The target is a TetR/AcrR family transcriptional regulator from Bacteroidota, or possibly one domain of it.

Target sequence: MYATISKTKKTLIDAARELFASHGKNNTTMNDIAEASNKGRRTLYTYFKNKDEVYKAVIENEVNIVMQALSENAQSNLDPYEKLKSHIIIHLESIKNSVTRNGTLRADFFRDIYEVERTRRKMDTLELGLIQGILEEGVEKKEFKQTDTEVLSTIILYSLKGLEVPYIRQNIPKFEENKEEIVEVIFKGIRRNH

Starting nanobody, numbered sequentially: EVQLVESGGGLVQPGGSLRLSCTASGMIGFIYNMGWYRQAPGNQRELAATIRNAGFTKYADSVKGRFTISRDKNTVYLQMNSLKPEDTAVYYCHLRIITEDLRRESYWGQGTQVTVSS

Co-folded model of the target and the binder:
Amino acid sequence: MYATISKTKKTLIDAARELFASHGKNNTTMNDIAEASNKGRRTLYTYFKNKDEVYKAVIENEVNIVMQALSENAQSNLDPYEKLKSHIIIHLESIKNSVTRNGTLRADFFRDIYEVERTRRKMDTLELGLIQGILEEGVEKKEFKQTDTEVLSTIILYSLKGLEVPYIRQNIPKFEENKEEIVEVIFKGIRRNH
Amino acid sequence: EVQLVESGGGLVQPGGSLRLSCTASGMIGFIYNMGWYRQAPGNQRELAATIRNAGFTKYADSVKGRFTISRDKNTVYLQMNSLKPEDTAVYYCHLRIITEDLRRESYWGQGTQVTVSS
């Protein structure tokens, strides 16, 4: 469960994200962030020592948004099959929305490979645990066929990661508008009583 | 390096209660399952109760309705009520994690003795 960010800190992070996305990290100053957020420099430095700390907070906020949505789905009252389908849809939509919001920020990510890789590994670790938990719940409630949930959760995670670029680029025709139906076709065989 | 610290065992009369706790520390990764297993002399280690990160619990049939498992962050508790002599065993805390390298690892506590006798 991710901690709540103060309203002021969130405003600063959102302003920074937009500037990083449109102008790049190198072309954005702490003064620019303070001005864009309508906060003073003193307020900005109350929360962040420097631009690198703001940049890390922007990255972490994007991860937290995705992980909060996935965690809420896993903790919901949906049956395990609906949780599994929703998890896949939320993952793909969240990644697409992140790219749309963060334009040139992706280019800066490649120059900060260490930070992106570490953040991604944390996200993958948490997500794998959520997928495995949904699968195990389904097996234990006898809604899913008996299966190796460690192998299957790993396969699902890597399949989602492999779909990210094709989904963002719309390289799979008609998938966007039919994604719920396609996910149903792929996974309906997991159910015991179907 | 993962460490598990167990407490709460002891000697109790039939019908009595005990509360076990186990705190995990030193972890790198994501805890997706915590629980308690037990082993009586001459027997294999068997599940007593587990709880997943999303809160789903599982109990052995022999303890349902008498034992309650709960979790608060890195600490798992087992409330054992209406204890019977058959519950006498060493109780082991069990932890399952996913590491940042996406490997599954499990860890066992040292065990705490629960003895139910007149």
């Amino acid at each position: 469960m991710y901690a709540t960010i103060s309203k002021t800190k969130k405003t600063l992070i959102d302003a920074a994200r937009e500037l990083f996305a449109s102008h790049g990290k190198n072309n954005t100053t702490m003064n620019d962030i303070a001005e864009a957020s309508n906060k003073g420099r003193r307020t900005l430095y109350t929360y962040f020592k420097n631009k690198d700390e703001v940049y890390k907070a922007v990255i972490e906020n994007e991860v937290n948004i995705v992980m909060q949505a996935l965690s809420e789905n896993a903790q919901s009252n949906l049956d395990p099959y609906e949780k599994l389908k929703s998890h896949i849809i939320i993952h793909l939509e969240s990644i697409k929305n992140s790219v749309t919001r963060n334009g040139t920020l992706r280019a800066d990510f490649f120059r900060d490979i260490y930070e992106v890789e570490r953040t991604r590994r944390k996200m993958d670790t948490l997500e794998l645990g959520l997928i495995q938990g949904i699968l195990e719940e389904g097996v234990e409630k006898k809604e899913f066929k008996q299966t190796d949930t460690e192998v299957l959760s790993t396969i699902i995670l890597y399949s989602l990661k492999g779909l990210e670029v094709p989904y963002i680029r719309q390289n799979i025709p008609k998938f966007e508008e039919n994604k719920e139906e396609i996910v149903e076709v792929i996974f309906k065989g997991i159910r015991r009583n179907h | 390096e993962v460490q598990l610290v167990e407490s709460g065992g002891g000697l109790v009369q039939p019908g009595g209660s005990l509360r076990l706790s186990c705190t995990a520390s030193g972890m790198i990764g994501f805890i997706y399952n915590m629980g308690w297993y037990r082993q009586a002399p001459g027997n294999q280690r068997e599940l007593a109760a587990t709880i997943r990160n999303a809160g789903f619990t599982k109990y052995a049939d022999s303890v349902k309705g008498r034992f309650t498992i709960s979790r608060d962050k890195n600490t798992v508790y087992l409330q054992m009520n209406s204890l019977k002599p058959e519950d006498t065993a060493v109780y082991y805390c069990h932890l399952r994690i996913i590491t940042e390298d996406l490997r599954r690892e499990s860890y066992w506590g040292q065990g705490t003795q629960v003895t139910v006798s007149s």

All structures and effects on binding here are computed predictions, not measurements.

Q: With G29N and Y32L, is the nanobody predicted to become less sticky?

A: No, stickier, so this candidate becomes the current lead. In CDR1, Asn29 grazes the target's Thr125, while Leu32 rests against target Gln132 as tyrosine did. The binder's Glu100 also gains a salt bridge to target Arg121. Neither swap can be credited separately.

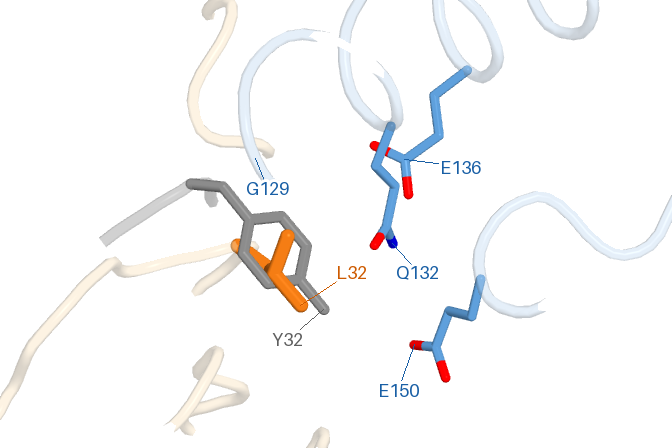
Y32L near target Gln132 and Glu136, with the old side chain gray, the new one orange and target residues blue. Each close-up shows one of several predicted models, with close polar atoms joined by dashes; only those that persist from model to model count as bonds in the text.

Q: Is a candidate with F30S and R104H expected to hold on as well as the current lead?

A: No, far less well, and no reliable pose emerges. Phe30 lay against the target's Leu126 and Gly129. Arg104, in CDR3, packed against target Leu128 and Glu150 and hydrogen-bonded to Gln132, Ser153, Thr154 and the Glu150 backbone. Either loss could be responsible.

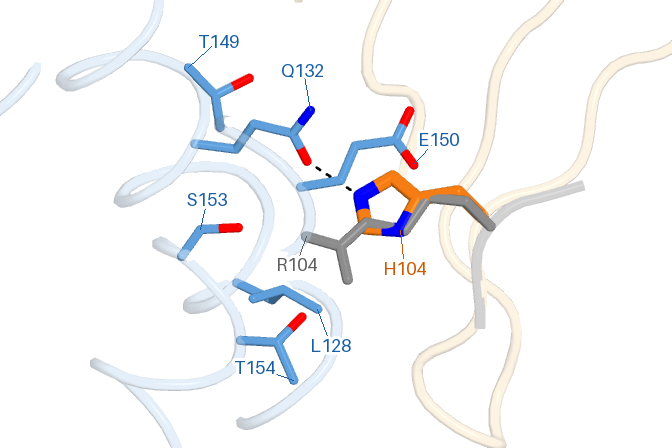
R104H amid target Gln132, Glu150, Ser153 and Thr154.

Q: If the current lead acquires E100W and R104S, which way does predicted binding move?

A: Sharply downward, with no trustworthy placement. Tryptophan cannot reproduce Glu100's salt bridge to target Arg121, and serine is probably too short to reach Arg104's partners.

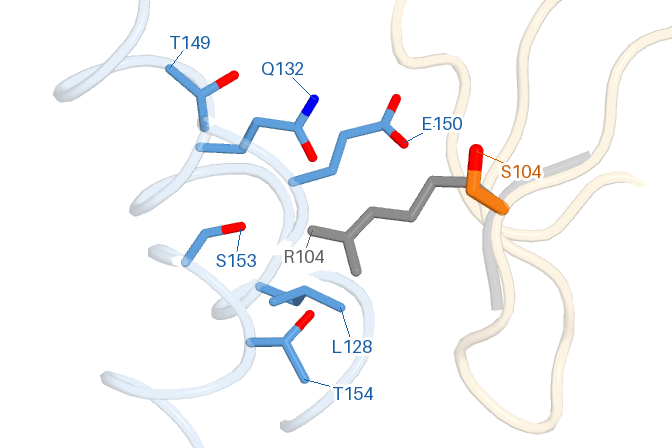
R104S laid onto the earlier design's pose, near target Gln132, Glu150 and Ser153.

Q: F56P with T99A would impair predicted recognition. True?

A: Not true; it stays about steady, and the current lead stands. In CDR2, proline gives up Phe56's packing against target Glu137 and Glu140. Ala99 brushes target Thr125, as threonine did. Neither original side chain seems essential.

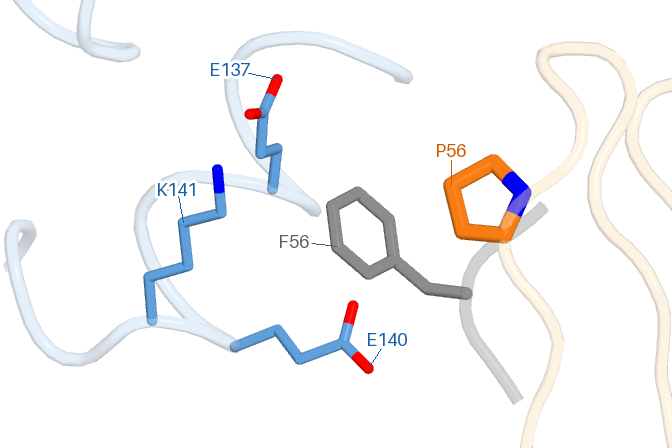
F56P beside target Glu137, Glu140 and Lys141.

Q: Does R104H alone make the modelled binder less sticky?

A: Yes, far less, and the pose becomes uncertain. This swap is therefore damaging even with Phe30 intact. Histidine can hydrogen-bond, but it is shorter than arginine and mostly neutral, so it probably cannot span the target's Gln132, Ser153 and Thr154.

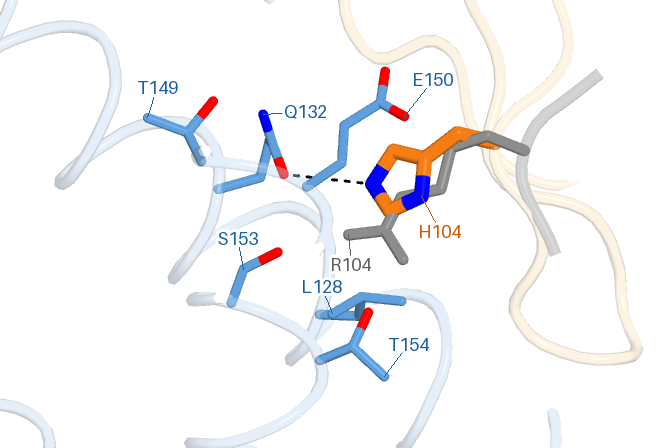
R104H with target Leu128, Gln132, Ser153 and Thr154.

Q: With R104L, does the predicted hold remain as good?

A: No, it is far weaker, again without a dependable pose. Leucine might mimic arginine's greasy stem against target Leu128, but its side chain offers no hydrogen bonds. Packing alone appears insufficient here.

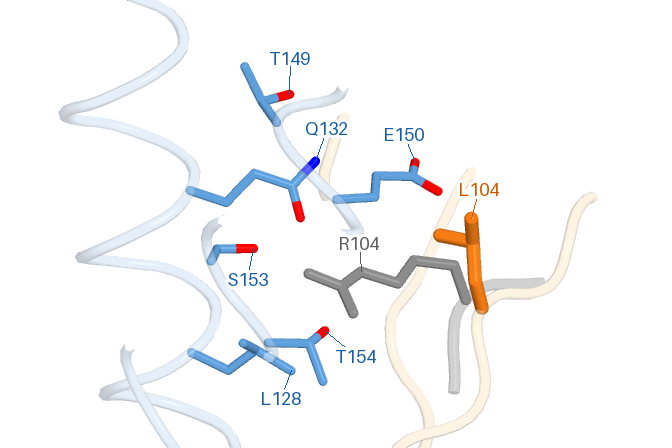
R104L laid onto the earlier design's pose, near target Leu128, Gln132 and Glu150.

Q: Suppose the current lead takes on F30I and L102I. Where is binding expected to go?

A: Downward. Ile30 keeps target Leu126 but loses Gly129. In CDR3, Ile102 keeps target Asp124 and Thr125 but trades Leu128 and Tyr158 for Arg121, and the binder's Glu100 loses its salt bridge. Isoleucine branches close to the backbone, which may fit either site less well.

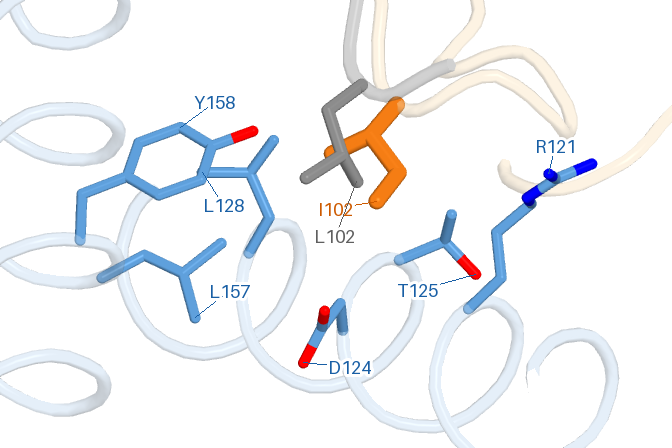
L102I among target Arg121, Asp124, Thr125, Leu128 and Tyr158.

Q: T99S with D101P would impair modelled recognition. True?

A: Not true; it improves, making this the current lead. Thr99 only skimmed target Thr125, and Asp101, Ser99 and Pro101 make no lasting target contact. Elsewhere, the binder's Phe30 gains target Leu130, Leu32 gains Gly129 and Ala54 gains Gln75. Meanwhile, binder Phe56, Arg96 and Leu102 lose target Glu140, Glu150 and Tyr158, respectively. Proline may stiffen CDR3 helpfully, but the contacts don't settle the cause.

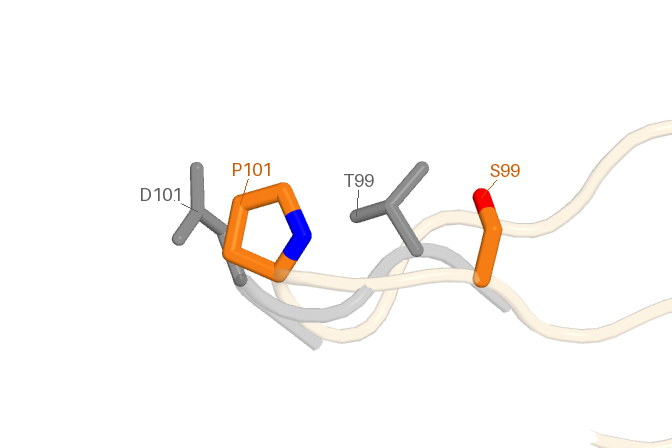
T99S and D101P, with no target residue close enough to draw.

Q: Are F30Y and R96A predicted to make the binder less sticky?

A: Yes, much less. Tyr30 keeps target Leu126 and Gly129 but loses Leu130, and Ala96 forfeits Arg96's salt bridge from CDR3 to target Glu136. The binder's Asn29, Leu32 and Ala54 also shed contacts. A hydroxyl near leucines and a missing charge pair are both plausible costs.

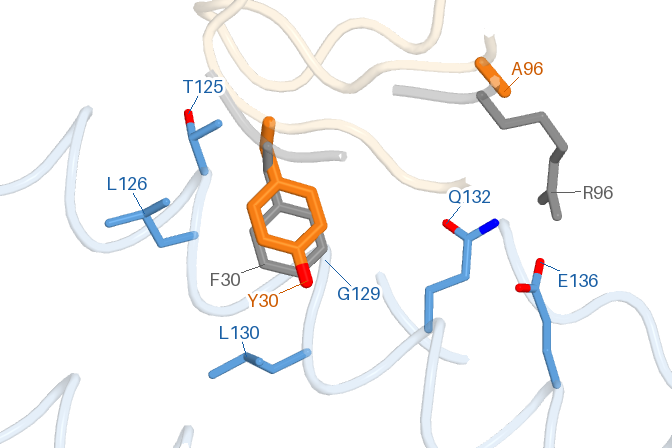
F30Y and R96A with target Leu126, Gly129, Leu130 and Glu136.

Q: Should a candidate with R52H and A54Y hold on just as well, by prediction?

A: Yes, about as well, and the current lead stays. In CDR2, His52 replaces arginine's salt bridges to target Glu136 and Glu140 with a hydrogen bond to Glu136. Tyr54 keeps target Gln75, adds packing with Ala74 and Gly133, and hydrogen-bonds to Glu137 and the Gly133 backbone. Gains and losses may cancel.

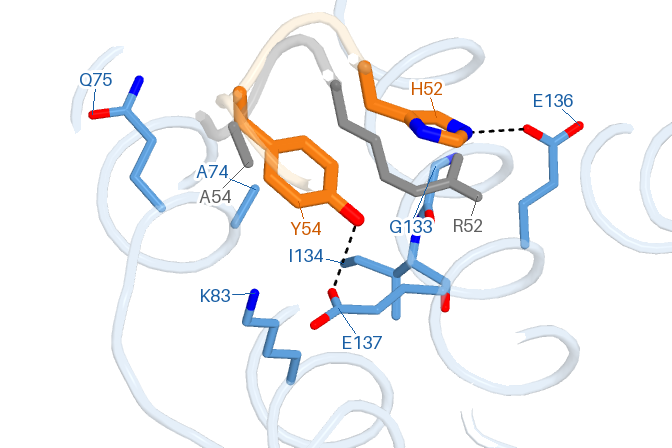
R52H and A54Y near target Gln75, Gly133, Glu136 and Glu137.

Q: Given F56W and R104K, which direction does computed binding take?

A: Steeply downward. Trp56 leans on target Lys141, whereas Phe56 now sits against Gln75. Lys104 preserves the positive charge and most of arginine's contacts but misses the hydrogen bond to target Thr154. Arginine's broad, forked tip may matter beyond its charge, though tryptophan could share the blame.

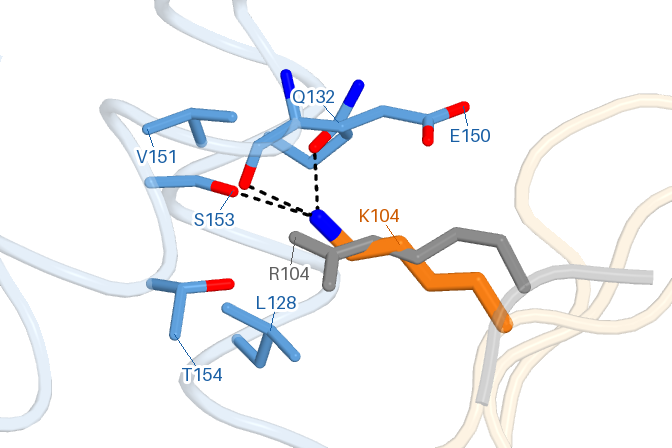
R104K facing target Gln132, Glu150, Ser153 and Thr154.

Q: F30H with F56K would impair predicted recognition. True?

A: True, and severely. His30 only brushes target Thr125, Leu126 and Gly129 and loses Leu130. Lys56 leaves target Gln75 and scarcely reaches Glu140. Since position 56 tolerated proline in an earlier pair, the likelier culprit is a polar ring on the leucine-lined patch.

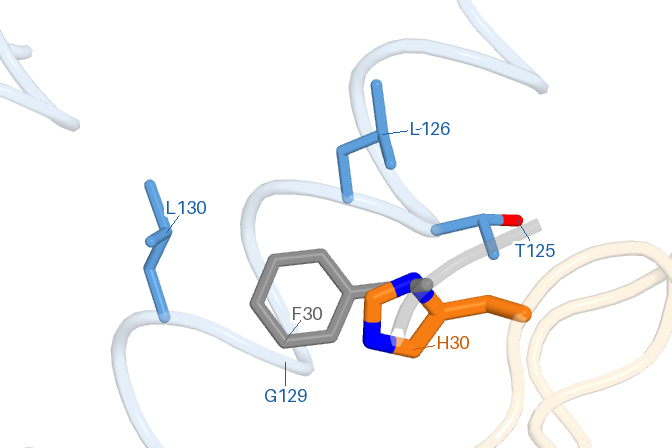
F30H beside target Thr125, Leu126, Gly129 and Leu130.

Q: With F30Y and L32H, does the modelled binder lose stickiness?

A: Yes, it does. Tyr30 picks up target Thr125 but again misses Leu130. His32 hydrogen-bonds to target Gln132 and Glu136 while giving up leucine's contact with Gly129. The new polar bonds may not repay the lost nonpolar packing.

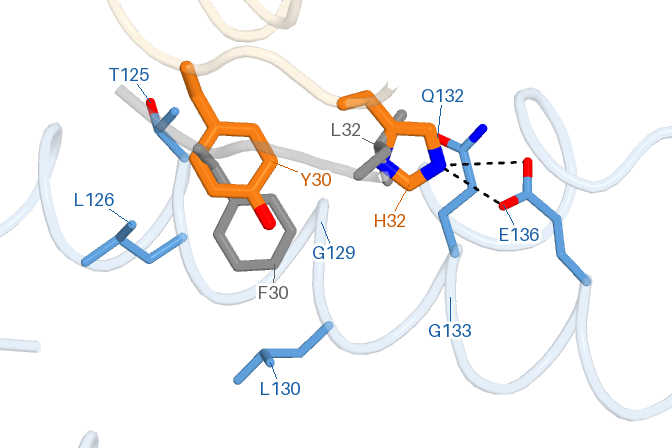
F30Y and L32H near target Gly129, Leu130, Gln132 and Glu136.

Q: Is the hold expected to stay as good with A54V and R104L?

A: No, it falls greatly, and no credible pose is found. Ala54 sat against target Gln75, but valine's effect is unreadable: removing Arg104's hydrogen bonds with leucine was already very damaging on its own.

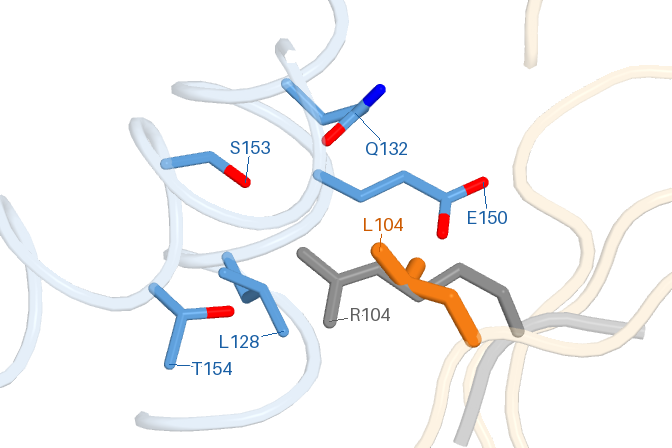
R104L near target Leu128, Gln132, Ser153 and Thr154.

Q: If the current lead acquires R52Y, which way does predicted binding move?

A: Upward, and this candidate takes over. Tyrosine gives up the salt bridges to target Glu136 and Glu140, but packs against Gly133 and Glu136 and hydrogen-bonds to the latter. Glycine leaves the helix surface open, which probably suits a flat ring. The binder's Ala54 and Phe56 also gain target Ala74 and Glu140, while Asn29 and Leu102 lose Thr125.

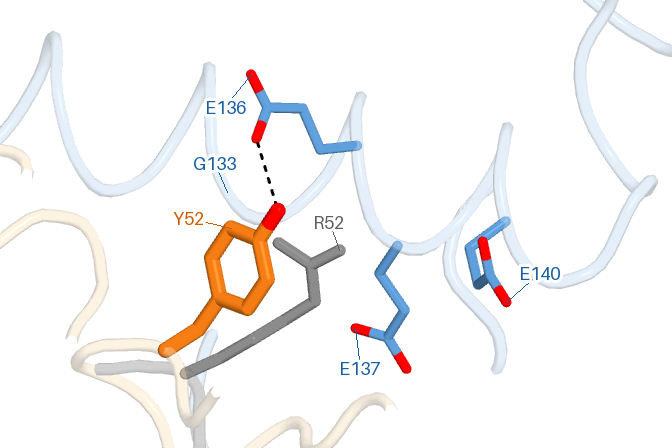
R52Y alongside target Gly133, Glu136, Glu137 and Glu140.

The best design carries G29N, Y32L, R52Y, T99S and D101P. It is predicted to bind far better than the start, with a confidently modelled interface.

Final sequence: EVQLVESGGGLVQPGGSLRLSCTASGMINFILNMGWYRQAPGNQRELAATIYNAGFTKYADSVKGRFTISRDKNTVYLQMNSLKPEDTAVYYCHLRIISEPLRRESYWGQGTQVTVSS

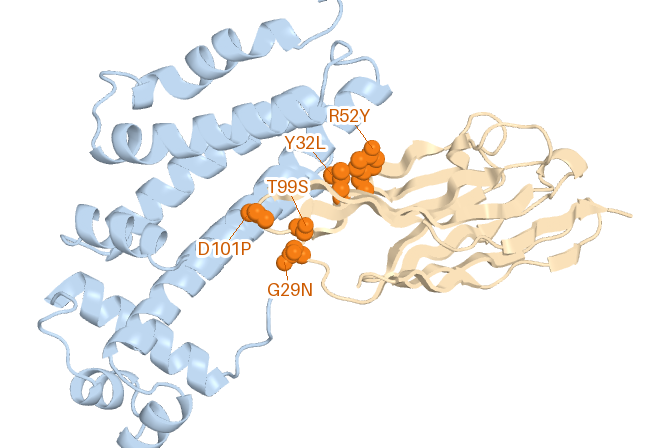
The final complex, with the target pale blue, the binder pale orange and side chains changed from the start as orange spheres.

So what does this target want? Above all, the predictions favor arginine at binder position 104, lying against target Leu128 and Glu150 and hydrogen-bonding to Gln132, Ser153, Thr154 and the Glu150 backbone. Every candidate replacing it fares far worse.

They also favor nonpolar cover for the target helix from Asp124 to Gly133, supplied by binder Phe30, Leu32, Ile98 and Leu102. Smaller or more polar residues at 30 are best avoided, although all came paired with other swaps. At 52, tyrosine's ring and hydroxyl outdo arginine's charge.

Around these, the favored design keeps salt bridges from binder Arg96, Lys58 and Glu100 to target Glu136, Glu140 and Arg121, respectively, and has Ser99 and Pro101 in CDR3. Positions 54 and 56 appear more forgiving, but extra contacts alone do not guarantee better predicted binding.